# Designing a minibinder against a diguanylate cyclase

Let's begin with a tyrosine, its ring set among the acidic and basic side chains of a helix. It belonged to our target, a diguanylate cyclase from Pseudomonadota, and our starting point was a 67-residue minibinder facing that helix.

Target sequence: MLRANALLDGLTGVANRRKFDEDLYADWRHCAREGASLALLLVDVDYFKRFNDQYGHQAGDACLKSIAKALVQALRCPYDKVACYGGEEFACLLPNTDLSGAQSIAQRMVDQVRALAIEHLPSGVDPHVTISVGVAALHAAAADASPTDLLKAADLALYEAKRAGRARIACAPSASIE

Starting binder: SLERESKNFKSAEDFVEALADYLIYKAEELGLDVAPEIRRLVKELAKEGKTSLQILRIMSEWIERQR

Predicted structure:
């Protein structure tokens, strides 16, 4: 039974990186056919190495499970997806969602993770575990646009969220207008 | 244009520097010491009227070629 395990993260039960990569391209093609925007959220758990160093890996695993659940619960549409993108990184695909809609979902994720009230004394940012989120959305049918452009835009935005102080969202610049 | 994209920054030049800072960070993750080259190239691309996505695309390919 390798197919389900090959597509799901064993710890959190959300999609793994391979499934995310497949879903990104499938959702891009779907949105392109419908003339719709695809949004992407890239999520990092703030100072997660410090968390593991302080509380141990078992607590870290429980923390990641709780965060994944909160991210899933923040979604609104049945086609929205959460994936484990790396060890402490998550990615969310939001078909038919423009930047404003993606921002709303991302802010809800930040708020809901903080509301879990998971202690994080060594954080330096907040007494509780927080996430930083990079938000991007592109019109999938736009000339010259590609799924890798969406990834790069979201990654730049995540970098900016961290540089601005973490525990927040940041949005990619609006490049779709001309 | 970077002017439209930069409305949350003090100036288009500040946004260009933010793009360069990000790309330098990505290059450093790969072990590359090419910060001056990245700053110069990003400024040149911005002067050519490239958008932030175009700059990210071009510079990502350039960085990969430096590996």
């Amino acid at each position: 039974m390798l197919r389900a395990n090959a597509l799901l993260d064993g710890l959190t039960g959300v999609a793994n990186r391979r499934k995310f990569d497949e879903d990104l391209y499938a959702d891009w093609r779907h949105c392109a056919r419908e003339g719709a925007s695809l949004a992407l959220l890239l999520v990092d758990v703030d100072y997660f190495k410090r968390f593991n160093d302080q509380y141990g890996h078992q607590a870290g695993d429980a923390c990641l499970k709780s965060i994944a659940k909160a991210l899933v619960q923040a979604l609104r549409c049945p086609y929205d997806k959460v994936a484990c993108y790396g060890g402490e990184e998550f990615a969310c695909l939001l078909p038919n969602t423009d930047l404003s809609g993606a921002q709303s979902i991302a802010q809800r994720m930040v708020d809901q993770v903080r509301a879990l009230a998971i202690e994080h004394l060594p954080s330096g940012v907040d007494p509780h575990v927080t996430i930083s989120v990079g938000v991007a959305a592109l019109h999938a049918a736009a000339a010259d646009a590609s799924p890798t452009d969406l990834l790069k835009a979201a990654d730049l935005a995540l970098y900016e969220a961290k540089r601005a102080g973490r525990a927040r969202i940041a949005c990619a610049p609006s490049a779709s207008i001309e | 244009s970077l002017e439209r994209e930069s409305k949350n920054f003090k100036s288009a030049e500040d946004f260009v520097e933010a793009l360069a800072d990000y790309l330098i960070y990505k290059a450093e993750e790969l072990g590359l010491d090419v910060a001056p080259e990245i700053r110069r190239l990003v400024k040149e691309l911005a002067k050519e009227g490239k958008t932030s996505l175009q700059i990210l695309r071009i510079m990502s390919e350039w960085i990969e070629r430096q590996r």

Every structure here was computed, and each change in binding reflects a model's judgment of the interface rather than a measurement.

That tyrosine was Tyr159, and any residue numbered above 67 likewise belonged to the target. From the binder's first helix, Tyr22 and Tyr25 leaned against it, while Asp21 paired with Arg163 and Lys26 with Asp155. From the third helix, Leu53 reached Asp149, Leu56 met Lys152, and Arg57 engaged Asp144 and Asp149.

## 1. E5D, Y22K and R57M

Our first mutant combined E5D, Y22K and R57M, and predicted binding was greatly reduced. The model could not place it reliably. Glu5 had touched Pro173, Tyr22 had hydrogen-bonded to Asp155 while covering Leu156 and Tyr159, and Arg57 had formed a salt bridge with Asp149. Losing the ring or the charge could have been costly, but we could not separate the effects.

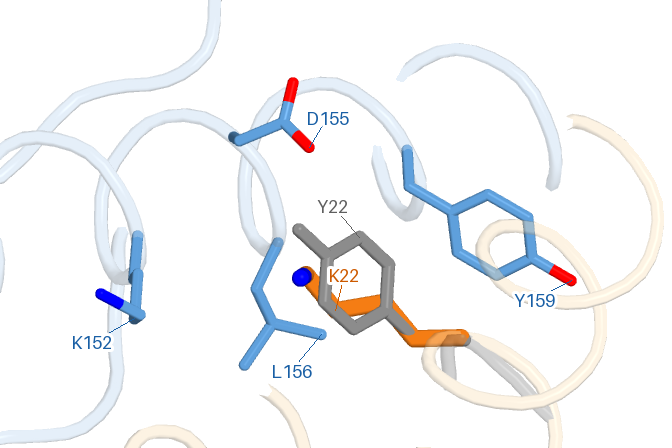
Y22K near Asp155, Leu156 and Tyr159, with the mutant laid onto the earlier pose, the old side chain gray, the new one orange and the target's residues blue. Each close-up shows one of several predicted models, with close polar atoms joined by dashes; the text counts only contacts that most of the models share.

## 2. E5S and L56Q

With E5S and L56Q, predicted affinity decreased. Both positions kept their partners, Pro173 and Lys152 respectively, while the binder shifted and its Phe9 reached Pro173. Polar glutamine may have suited the lysine's hydrocarbon stem less well than leucine, though the contacts gave no clear explanation.

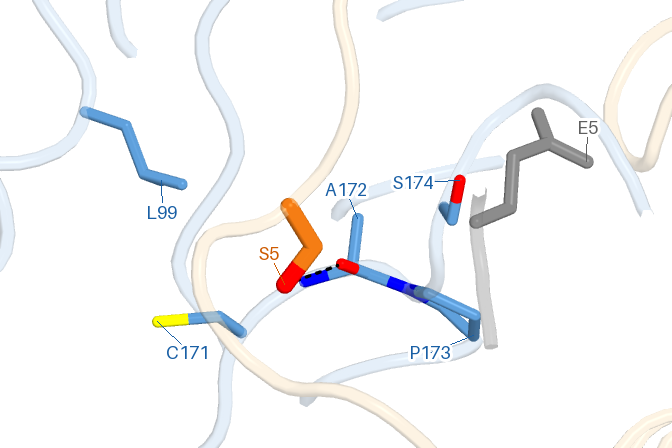
E5S near Ala172, Pro173 and Ser174, with the old binder laid onto the new pose.

## 3. R4K and K26A

R4K and K26A together were predicted to weaken binding severely, and no trustworthy arrangement emerged. Arg4 had only grazed Ile177 and Glu178, whereas Lys26 had made a salt bridge with Asp155. Alanine cannot supply that charge, making K26A the likelier, though unproven, cause.

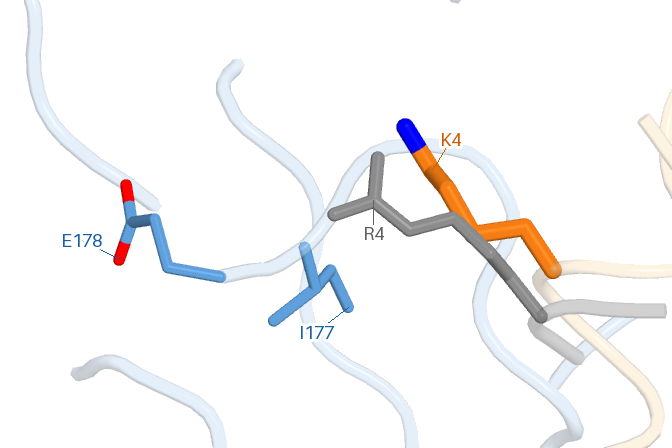
R4K beside Ile177 and Glu178.

## 4. S6F, K7E and A18F

Predicted binding was improved by S6F, K7E and A18F. Binder loop positions 6 and 7 had no lasting contact with the target before or after. In the first helix, however, Ala18 had scarcely reached Glu160, and Phe18 now spread across Leu156, Tyr159, Glu160 and Arg163. The ring plausibly filled a vacant patch, although it was not tested alone. We carried all three substitutions forward in the best design so far.

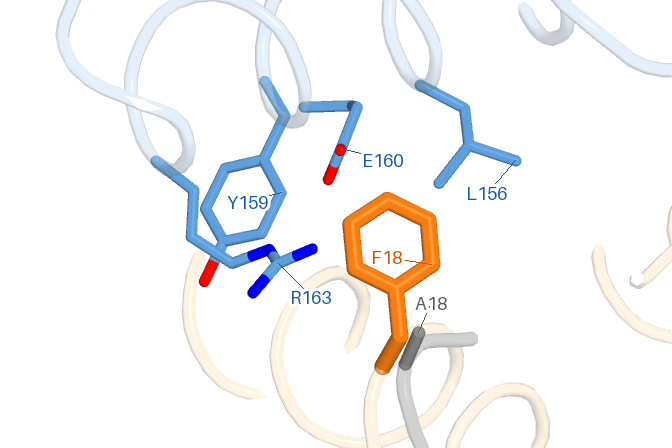
A18F among Leu156, Tyr159, Glu160 and Arg163.

## 5. S1A, F18Y and L53F

The combination of S1A, F18Y and L53F was predicted to diminish binding. Tyr18 kept the phenylalanine's partners, reached Pro173 and hydrogen-bonded to Glu160. But the backbone hydrogen bond from binder position 1 to Glu178 disappeared, and position 53 traded Asp149 for Ala153. Leu19 also left Leu156, Leu56 left Lys152, and Arg57 lost a salt bridge to Asp144. These scattered losses may have outweighed the gains.

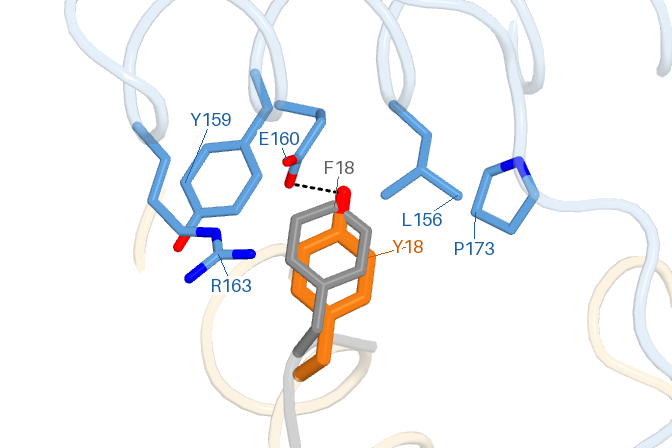
F18Y with Leu156, Tyr159, Glu160, Arg163 and Pro173.

## 6. L56E

L56E alone sharply decreased predicted affinity. Leu56, in the third helix, had rested against both Lys152 and Leu156. Glutamate formed a salt bridge with the lysine but lost the leucine, and the binder moved. Considering the earlier glutamine mutant too, we could infer that this position preferred a nonpolar side chain, even beside a positive charge.

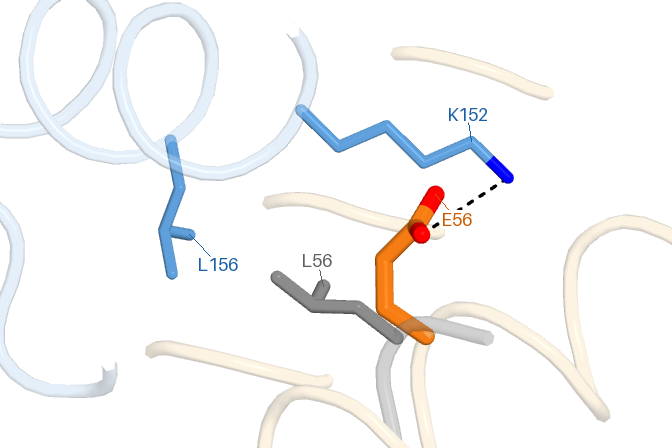
L56E next to Lys152 and Leu156.

## 7. F9Y, F18L and S52F

After F9Y, F18L and S52F, predicted binding was essentially unchanged. Tyr9 hydrogen-bonded to Glu160, which Phe9 had only brushed. The smaller Leu18 lost Arg163, while Phe52 covered Ala153, Leu156 and Pro173, far more than serine had reached. The binder repositioned, with Asp21 meeting Tyr159 and pairing with Arg163. Gains and losses may have cancelled, and we kept none of these substitutions.

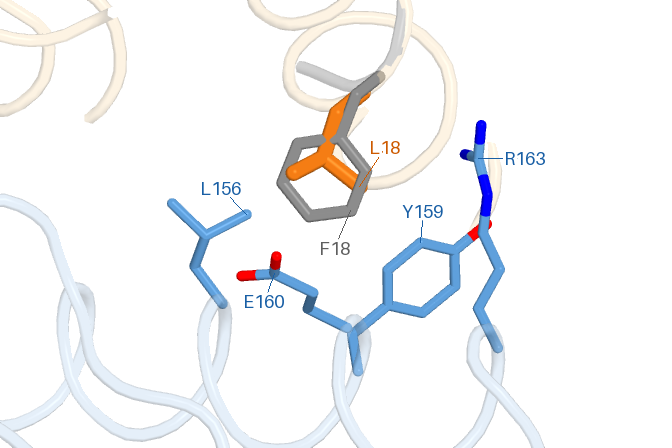
F18L facing Leu156, Tyr159, Glu160 and Arg163.

## 8. F18W

The single substitution F18W greatly reduced predicted binding. Tryptophan gained Pro173 and a hydrogen bond to Glu160, but gave up Tyr159 and Arg163. Its larger ring system probably could not sit where phenylalanine had. Notice that both tyrosine and tryptophan here bonded to Glu160, and neither mutant came out ahead.

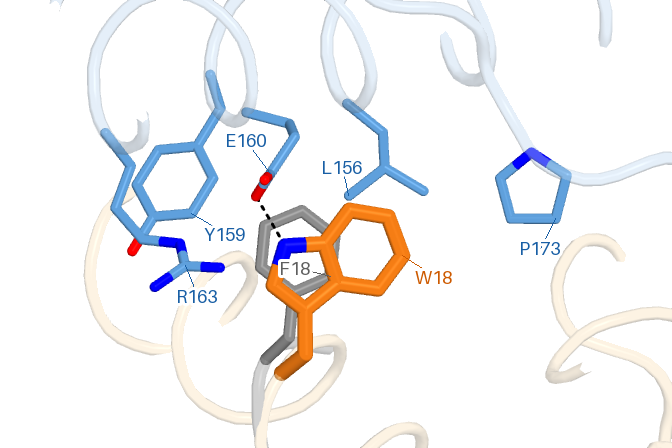
F18W amid Leu156, Tyr159, Glu160, Arg163 and Pro173.

## 9. S52Y

S52Y was predicted to strengthen binding substantially. Ser52, in the third helix, had hardly reached Pro173. As the binder resettled, tyrosine lay against Leu156 and Pro173 and hydrogen-bonded to the proline's backbone. This spot apparently suited both parts of the side chain, offering nonpolar surface for the ring and a carbonyl for the hydroxyl. The mutant became the best design so far.

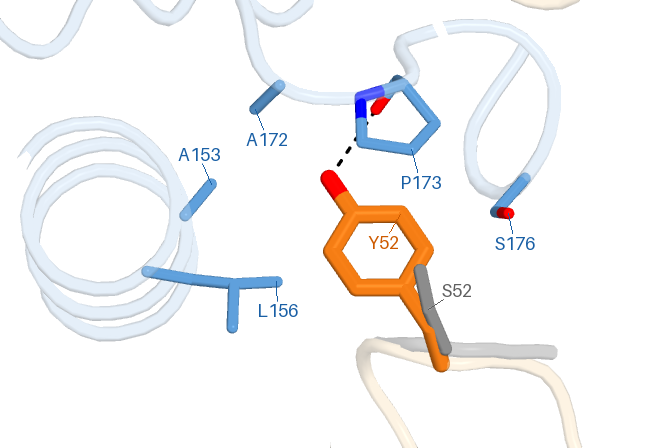
S52Y near Ala153, Leu156 and Pro173.

## 10. E7K, Y25E and Y52S

Predicted affinity decreased steeply with E7K, Y25E and Y52S. Binder position 7 stayed clear of the target, and Glu25 still touched Tyr159, though without an aromatic ring. Ser52 merely skimmed Pro173 and Ser174, giving up Leu156 and the backbone hydrogen bond. Undoing the previous gain likely explained much of the drop, but the other substitutions may have contributed.

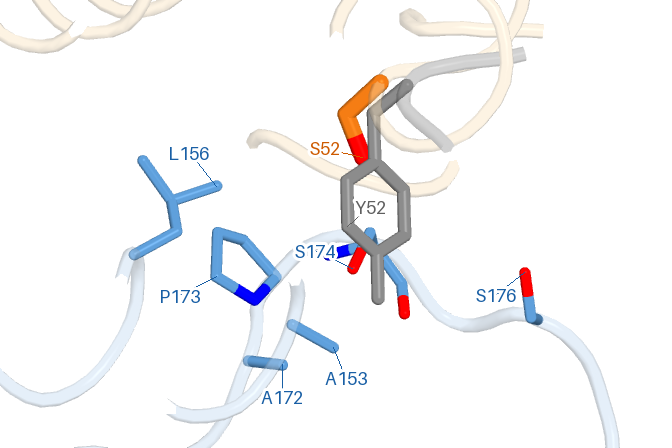
Y52S near Leu156, Pro173 and Ser174.

## 11. E3S and S60D

E3S with S60D was predicted to boost binding. Binder loop position 3 made no persistent target contact in either form. Ser60, in the third helix, had only just reached Lys152, and aspartate turned that into a salt bridge. The binder shifted, bringing Arg57 against Lys152 and separating Lys26 from Asp155. The new charge pair was the likeliest benefit, perhaps because, unlike L56E, it left Leu56 in place. Both substitutions joined the best design so far.

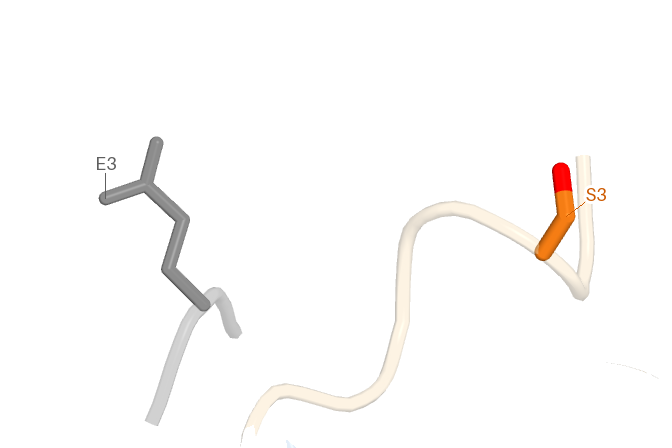
E3S, with the old binder laid onto the new pose and no target residue close enough to be drawn.

## 12. Y22H

With Y22H, predicted binding was reduced. Histidine still lay against Asp155, Leu156 and Tyr159, but lacked the tyrosine's hydrogen bond to Asp155, presumably because it was too short. The Lys26 salt bridge to Asp155 returned without making up the difference.

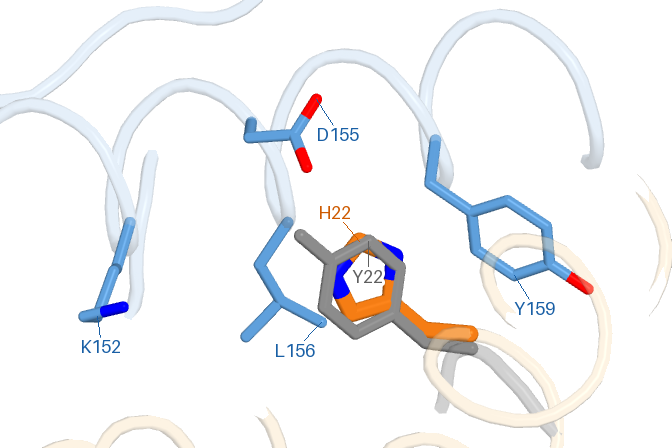
Y22H beside Asp155, Leu156 and Tyr159.

## 13. E5Q and L53R

The pair E5Q and L53R was predicted to weaken binding. Gln5 touched Ala170, where Glu5 had by then lacked a regular partner. Arg53 kept the leucine's contact with Asp149 and added salt bridges to it and Asp144. As the binder moved, Phe15 met Ile177, Lys26 rejoined Asp155, and Asp60 lay closer against Lys152, which Arg57 left. These mostly added contacts did not explain the decline.

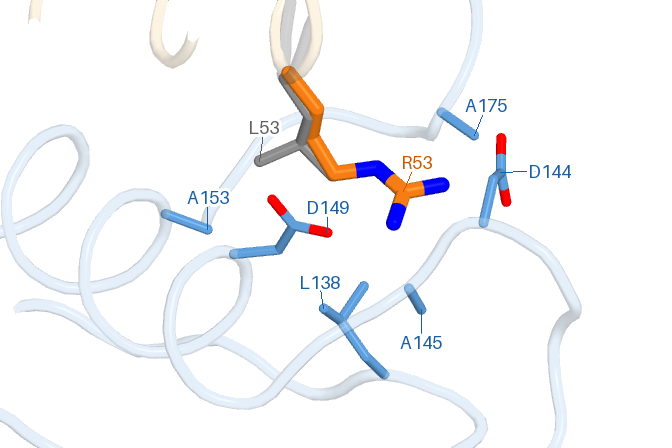
L53R near Asp144, Asp149 and Ala153.

## 14. F9Y

F9Y on its own left predicted affinity about the same, and was not kept. Phe9 had lightly brushed Glu160 and Arg163, and tyrosine brushed only Glu160. The hydrogen bond seen in mutant 7 did not reappear, suggesting that this binder loop position was peripheral.

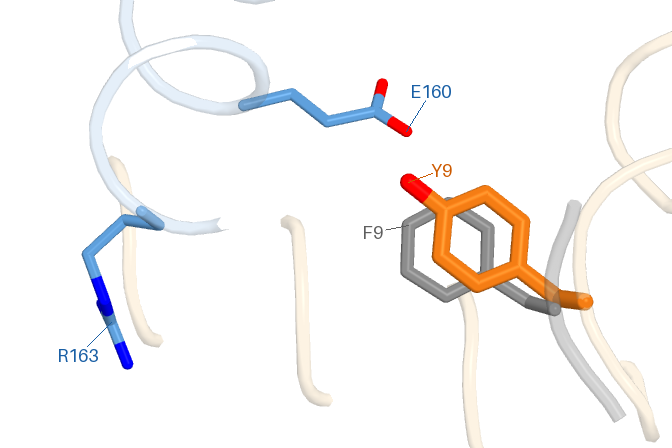
F9Y near Glu160 and Arg163.

## 15. E5N

For E5N, predicted binding was effectively unchanged, and Glu5 stayed. The binder adjusted its position, but neither side chain held on to the target, so the charge on this loop residue probably mattered little.

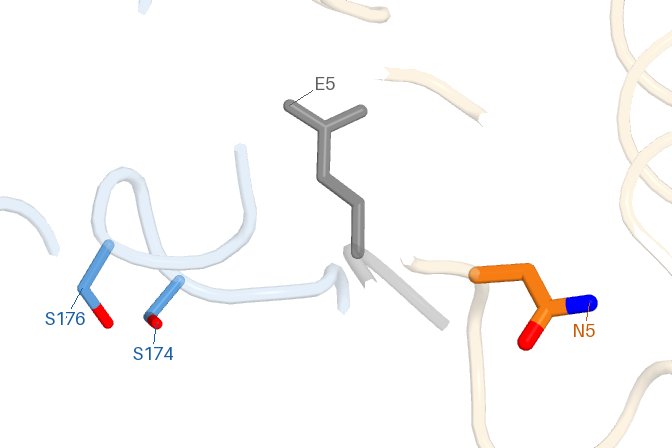
E5N near Ser174 and Ser176.

## What this target wants

The best design overall was mutant 11, carrying E3S, S6F, K7E, A18F, S52Y and S60D. Its interface was modelled with confidence, and its predicted binding was greatly improved over the start.

Final binder: SLSREFENFKSAEDFVEFLADYLIYKAEELGLDVAPEIRRLVKELAKEGKTYLQILRIMDEWIERQR

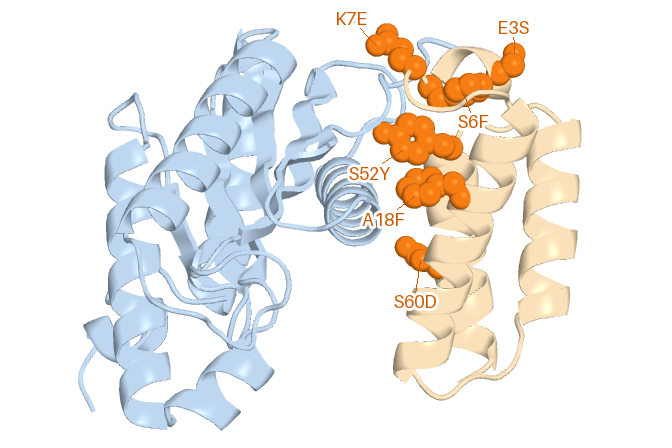
The final complex, with the target pale blue, the binder pale orange and the side chains that differ from the start as orange spheres.

So what should we take away? The predictions favored aromatic rings around the target's Leu156, Tyr159 and Pro173. In the binder's first helix, that meant phenylalanine at 18 and a tyrosine at 22 that could bond to Asp155, supported by Phe15, Leu19 and Tyr25. In the third helix, it meant a tyrosine at 52 that could reach the Pro173 backbone.

Farther along that helix, the favored design kept leucines at 53 and 56, with Arg57 pairing with Asp149 and Asp60 with Lys152. The predictions argued against tryptophan at 18, histidine at 22 and glutamate at 56 and, less directly, against bulkier residues at 53. Above all, they discouraged trading a well-fitted ring or nonpolar contact for an extra hydrogen bond or salt bridge.